# Mutating a nanobody against PTS lactose/cellobiose transporter subunit IIA

The target is the PTS lactose/cellobiose transporter subunit IIA from Clostridia.

Target sequence: MAVENNMDDEIDQVSAEAMQIIMSAGDARVSCNDALKAIAEGNVESARELIKKAEGQIAEAHHVQTDAIQGSIGGETQAYSLLFAHAQDTLMTVYSEIHMTKQLLLIFEGYEQRIRTLEEKIAK

Starting nanobody, numbered sequentially along the chain: QVQLQESGGGLVQAGGSLRLSCVASGRIDDDYLLVWFRQAPGKERKFVAAILDSVPLYAESVKGRFTISRDNAKNTVHLQMNSLKPEDTAVYYCHSSDLSTFNQYWGKGTQVTVSS

In silico complex, binder last:
Amino acid sequence: MAVENNMDDEIDQVSAEAMQIIMSAGDARVSCNDALKAIAEGNVESARELIKKAEGQIAEAHHVQTDAIQGSIGGETQAYSLLFAHAQDTLMTVYSEIHMTKQLLLIFEGYEQRIRTLEEKIAK
Amino acid sequence: QVQLQESGGGLVQAGGSLRLSCVASGRIDDDYLLVWFRQAPGKERKFVAAILDSVPLYAESVKGRFTISRDNAKNTVHLQMNSLKPEDTAVYYCHSSDLSTFNQYWGKGTQVTVSS
Repeated sequence: MAVENNMDDEIDQVSAEAMQIIMSAGDARVSCNDALKAIAEGNVESARELIKKAEGQIAEAHHVQTDAIQGSIGGETQAYSLLFAHAQDTLMTVYSEIHMTKQLLLIFEGYEQRIRTLEEKIAK
Repeated sequence: QVQLQESGGGLVQAGGSLRLSCVASGRIDDDYLLVWFRQAPGKERKFVAAILDSVPLYAESVKGRFTISRDNAKNTVHLQMNSLKPEDTAVYYCHSSDLSTFNQYWGKGTQVTVSS
């Protein structure tokens, strides 16, 4: 982007980046919640696909965050600081939820195998 | 759980004004980031204005022309749009983010059309 004003261009860039982070993390959280629903229904392949989708969405948000870390914070930019902090908090929260969902899938698979084995023994 | 509903869109001539409103079904307070986005036909949804606590933020393209405000008692956020241009034509979406839970909510959008 060819930039005309120093302060206004930096503010606009940081604002746009923060909003992109918030949106992409929100999308990832939706995919992650859908993965949890798939786990609850026993649909392991769907859950894996949805986790992978969530990981891609959070990776896009994380990439934007890395670029924005270099941005400076001006003296009158308290709202920008709060917006950026909120974007970072949202990113880290959703990232953690995705990690936990991956662990829940592993736990589910472990218990499902034990249950399946028991069901086979009972059927015999 | 917050549901958002926009209103106030319509057709207006260039140079005119519109006031958008977004009413939340649940309480919104200073812990909510409130945002207006817009999406022109065939384009990505873009940031227009946000308000956190009492401090507004604006995209450069609307600075000086648009004013965002909130009325916590009425669970409403407003976007006053002045000096409208044809390039402001878009569907305008209300968005909120809860700072404590990080839940995000979207309205269904309201059409704004600025004719030359």

All structures and outcomes here are computed predictions, and none has been tested by experiment.

## 1. V35N, L57Q and F102Y

With the starting nanobody as the parent, V35N, L57Q and F102Y together lower predicted affinity. In the parent, V35 in CDR1 rests on target M19, and L57 in CDR2 on target A79 and L83. F102 in CDR3 lies against target H86, D89, T90 and T93.

Each mutation adds polarity to a packing side chain, which may be the cost. The variant cannot be placed reliably on the target, however, and no single mutation can be blamed. All three are dropped.

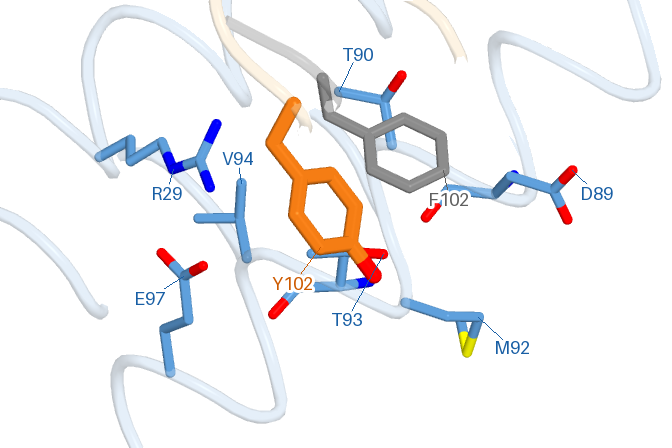
F102Y laid onto the parent's pose near target R29, D89, T90 and T93, with the old side chain gray, the new one orange and target residues blue. Here and below, any dashes link polar atoms that lie close in one sampled model; only those that persist from model to model count as bonds in the text.

## 2. A50V

The A50V mutant is predicted to bind far more tightly than the parent. In CDR2, A50 only grazes target M19, and V50 only grazes target L83. Nearby, binder L52 gains packing against target A79, and binder V55 against target E76.

Valine's own contact hardly explains so large a gain, but its extra bulk may settle CDR2 against the target. This variant becomes the parent.

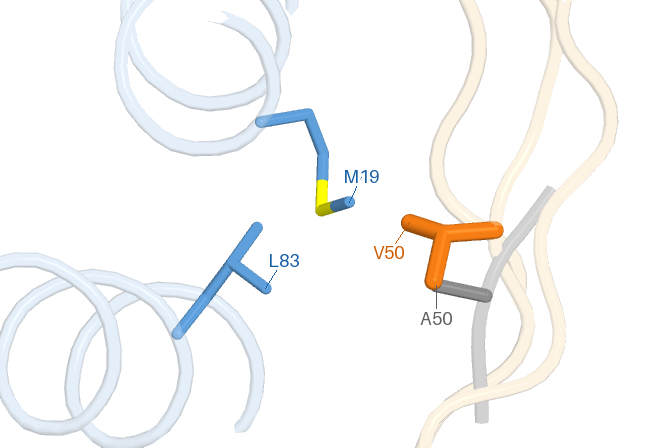
A50V beside target M19 and L83.

## 3. L33N

Introduced into the parent, L33N produces a large loss in predicted binding. L33 in CDR1 sits against target L83, whereas the variant has no dependable bound model. Asparagine is shorter and polar, and probably cannot replace a hydrophobic contact between leucines. L33 stays.

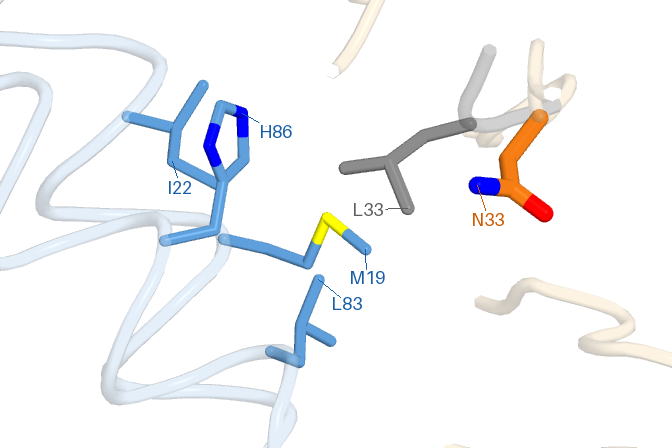
L33N with target M19, I22, L83 and H86.

## 4. S54G, L57F and S97D

Relative to the parent, S54G, L57F and S97D together raise predicted affinity. Binder position 54 has no lasting target contact before or after. L57 meets target S15, E76 and A79, while the broader F57 ring spans target I11, S15, A79, Y80 and L83, bridging two helices. In CDR3, D97 keeps the hydrogen bond that serine makes to target H86 and also packs against that residue.

In the framework, binder F47 gains packing with target Q20. Binder K63 forms a salt bridge with target D9, and the like charge of binder E60 is no longer close to that aspartate. This variant alone cannot apportion the credit, and all three mutations are carried forward.

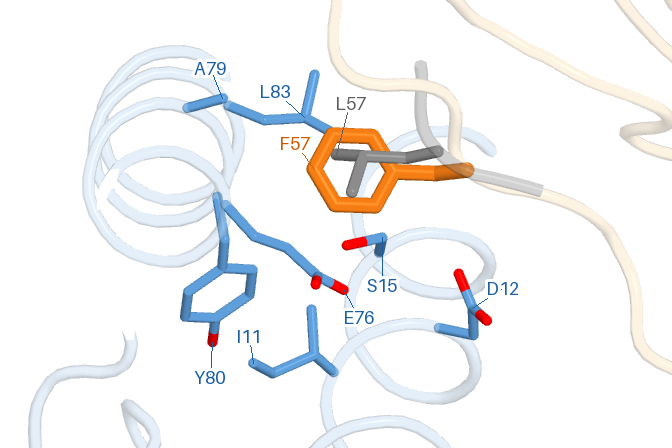
L57F among target I11, S15, E76, A79, Y80 and L83.

## 5. Q104V

The Q104V mutant is expected to bind much more weakly than the parent. Q104 in CDR3 leans on target I22 and hydrogen bonds to its backbone. Valine has neither the reach nor the amide for that bond, a plausible cause of the loss, although the variant's placement is too uncertain to confirm it. Q104 is kept.

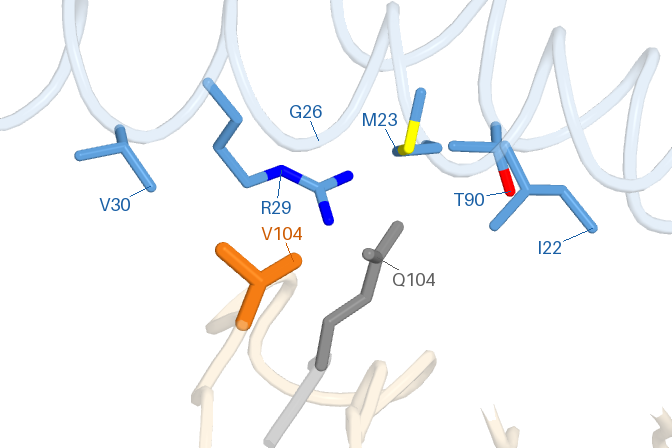
Q104V near target I22, M23, G26 and R29.

## 6. D97S

Made in the parent, the reversion D97S produces a loss in predicted binding. Either residue hydrogen bonds to target H86, but serine gives up the packing against it. A carboxylate may also be the stronger partner for histidine, especially if the ring carries some positive charge.

Undoing one mutation of a group tests its contribution, and here it suggests that S97D supplies at least part of the gain in variant 4. D97 remains.

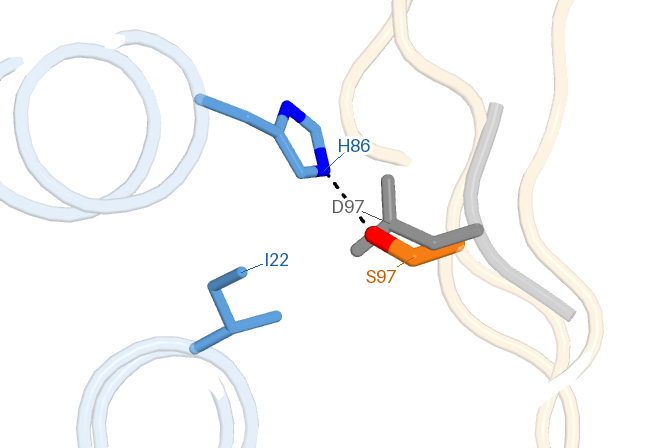
D97S with target I22 and H86.

## 7. F102W

With the parent as the baseline, F102W sharply lowers predicted affinity. Binder F102 fits against target H86, D89 and T90 and makes a backbone hydrogen bond to target R29. With tryptophan, no trustworthy complex emerges. The larger indole may not fit a site that accepts a phenyl ring, and the mutation is discarded.

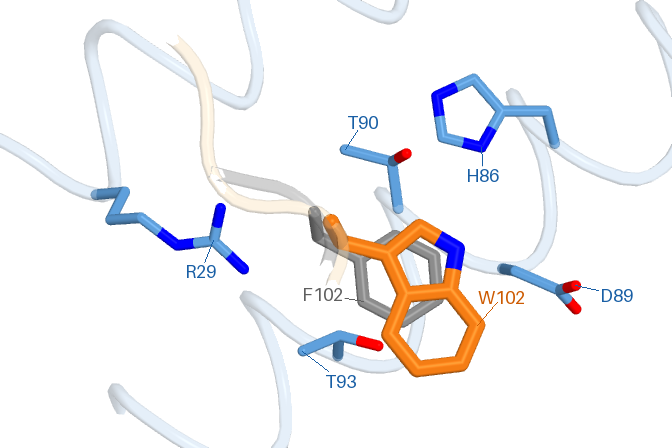
F102W beside target R29, H86, D89, T90 and T93.

## 8. V35A

The V35A mutant is predicted to bind more tightly than the parent. Binder V35 presses on target M19, which alanine only brushes, and binder L52 loses its packing with target A79.

Reduced contact does not itself explain a gain. One possibility is that a smaller side chain leaves the target methionine more room among the surrounding binder residues. V35A joins the parent.

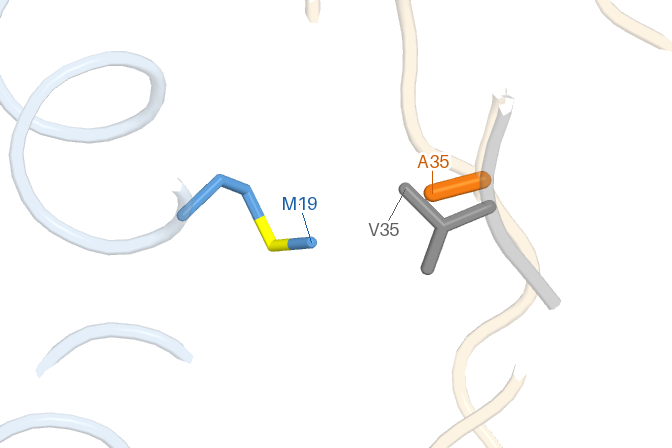
V35A next to target M19.

## 9. Y58H

Introduced into the parent, Y58H produces essentially no net change in predicted binding. Binder position 58 hydrogen bonds to target D12 through its backbone, which probably explains why the side chain can change. Its neighbor F57 trades target L83 for target E76 at no evident cost. The parent keeps Y58.

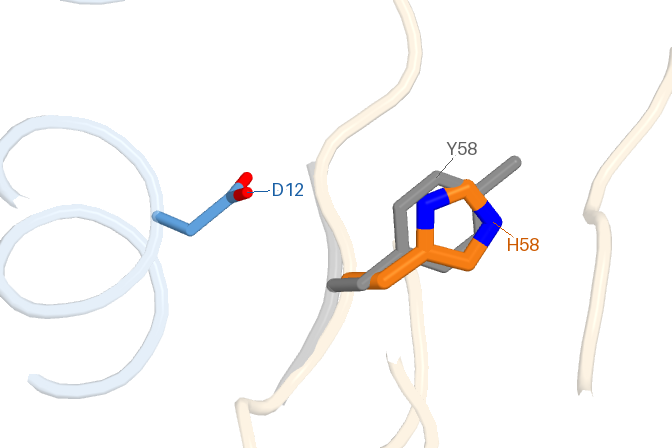
Y58H next to target D12.

## 10. A35S

Compared with the parent, A35S keeps predicted affinity near baseline. Serine, like alanine, only skims target M19, and packing against target L83 passes from binder L52 to binder L33. Since a hydroxyl is tolerated, small size seems to matter more here than hydrophobicity. A35 stays.

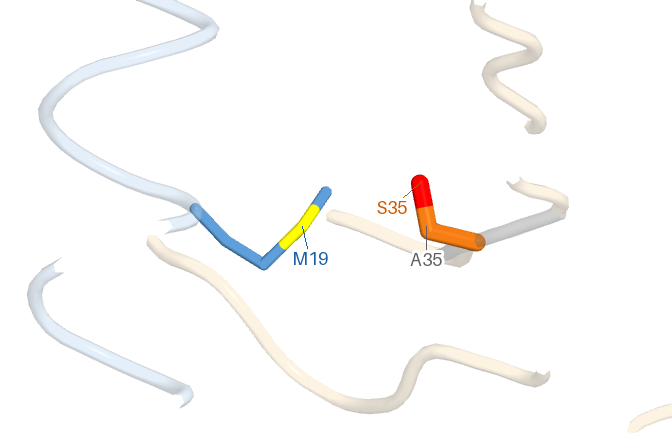
A35S beside target M19.

## 11. F57Q, D97E and F102N

The mutant carrying F57Q, D97E and F102N is expected to bind far more weakly than the parent. Binder Q57 touches and hydrogen bonds to target S15, but gives up the ring's contacts with target I11, A79, Y80 and L83. Binder N102 retains the backbone bond to target R29 while losing the packing against target H86, D89 and T90. Binder E97 engages target H86 much as aspartate does.

Losing the aromatic rings is the likeliest cause, though the mutations are not tested separately. None is kept.

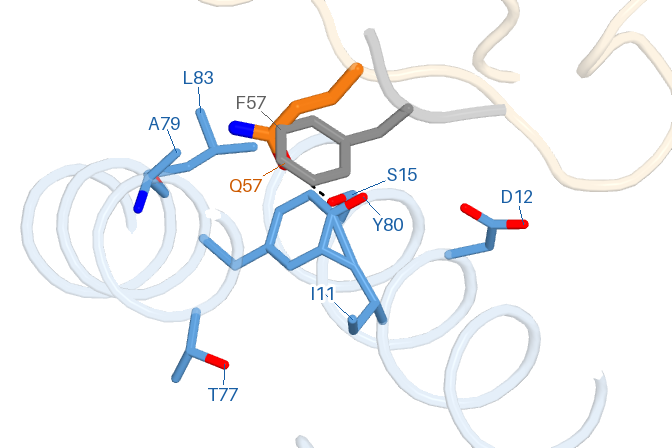
F57Q among target I11, S15, A79, Y80 and L83.

## 12. T101I

Placed in the parent, T101I produces a loss in predicted binding. Threonine and isoleucine at this CDR3 position both make only glancing contact with target R29, so the contacts do not account for the result. T101 is retained.

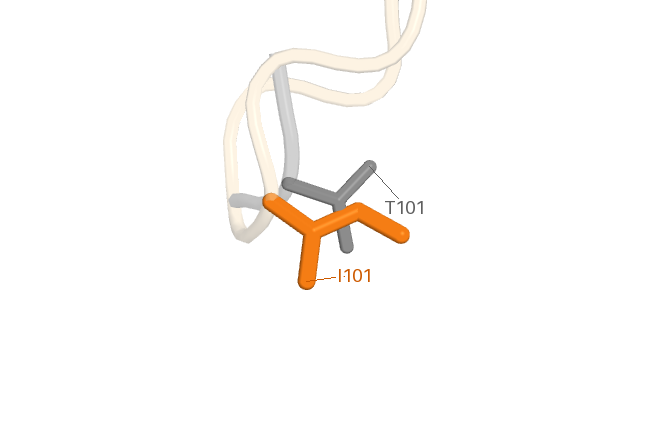
T101I, with no target residue close enough to be drawn.

## 13. V55I

With the parent as the baseline, V55I leaves predicted affinity about level. Binder V55 rests on target A79, and the longer isoleucine also reaches target E76. Binder F57 picks up target E76 as well but loses target L83, so the changes may offset each other. The parent keeps V55.

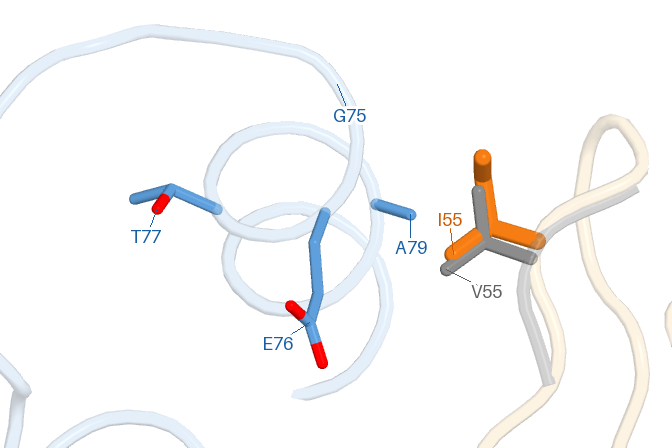
V55I near target G75, E76, T77 and A79.

## 14. L33K

The L33K mutant is predicted to bind less tightly than the parent. In this parent, L33 lies against target M19, while lysine finds no stable partner on the target. Binder L52 regains target A79 and binder T101 makes a backbone hydrogen bond to target R29, apparently without making up the difference.

Together with L33N, this suggests that position 33 needs a hydrophobic side chain. The leucine stays.

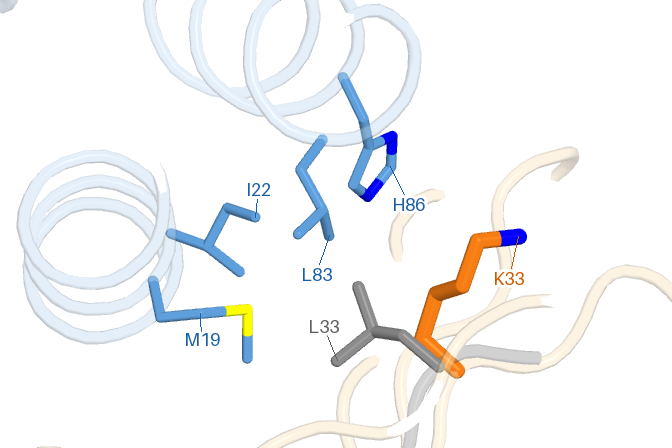
L33K with target M19, I22, L83 and H86.

## 15. D97Q

Introduced into the parent, D97Q weakens predicted binding. Glutamine preserves both the hydrogen bond and the packing with target H86. Binder T101 and N103 gain hydrogen bonds to target R29 and binder F102 reaches target T93, while binder F47 loses a backbone hydrogen bond to target Q20.

These mixed changes offer no clear explanation. Serine and glutamine are both neutral and both fall short of aspartate, which hints that the negative charge matters. D97 is kept.

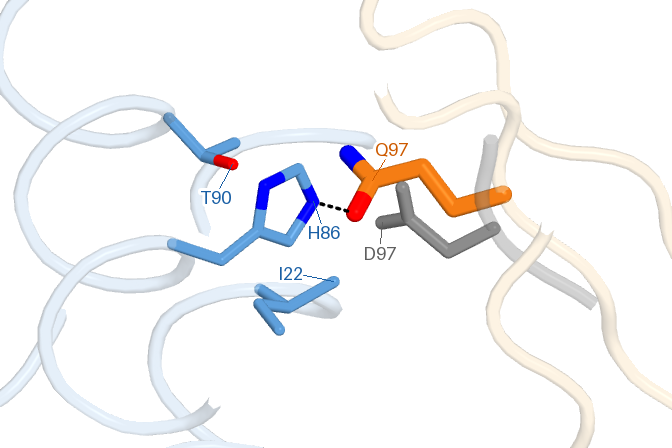
D97Q beside target I22, H86 and T90.

## 16. Y58F

Relative to the parent, Y58F holds predicted affinity at about baseline. The backbone hydrogen bond to target D12 persists, as it does with histidine, so the tyrosine hydroxyl appears dispensable. The parent is unchanged.

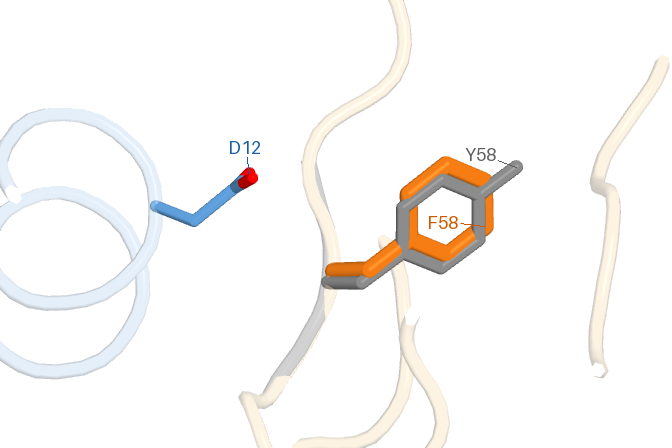
Y58F next to target D12.

## The final design and what the target favors

The best design is variant 8, which carries V35A, A50V, S54G, L57F and S97D. Its interface is modelled with confidence, and it is predicted to bind far better than the starting nanobody.

Final sequence: QVQLQESGGGLVQAGGSLRLSCVASGRIDDDYLLAWFRQAPGKERKFVAVILDGVPFYAESVKGRFTISRDNAKNTVHLQMNSLKPEDTAVYYCHSDDLSTFNQYWGKGTQVTVSS

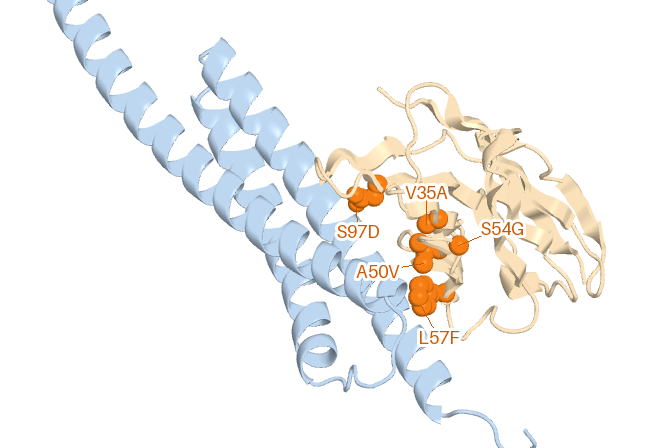
The final complex, with the target pale blue, the binder pale orange and the side chains that differ from the start as orange spheres.

The predictions favor a hydrophobic binder surface over the target's helices. Binder L33, F37, F47 and V50 surround target M19, while binder F37, R45 and W106 cover target M23. In CDR2, L52 meets target L82 and L83, V55 meets target A79, and F57 stretches from target I11 to L83. Valine is strongly preferred to alanine at binder position 50, whereas position 35 does best with a small residue, alanine or serine. An aromatic ring appears to suit position 57, although it is never changed alone.

In CDR3, the predictions favor aspartate at 97 facing target H86, phenylalanine at 102 against target H86, D89 and T90, and glutamine at 104 reaching the backbone of target I22. In the framework, K63 complements the target's acidic D9 and D12. Binder position 58 accepts histidine or phenylalanine, and 55 accepts isoleucine, without predicted benefit.

The changes to avoid, on these predictions, are polar or charged residues at binder position 33, neutral replacements at 97, isoleucine at 101, tryptophan at 102, valine at 104, and making 57 and 102 polar together.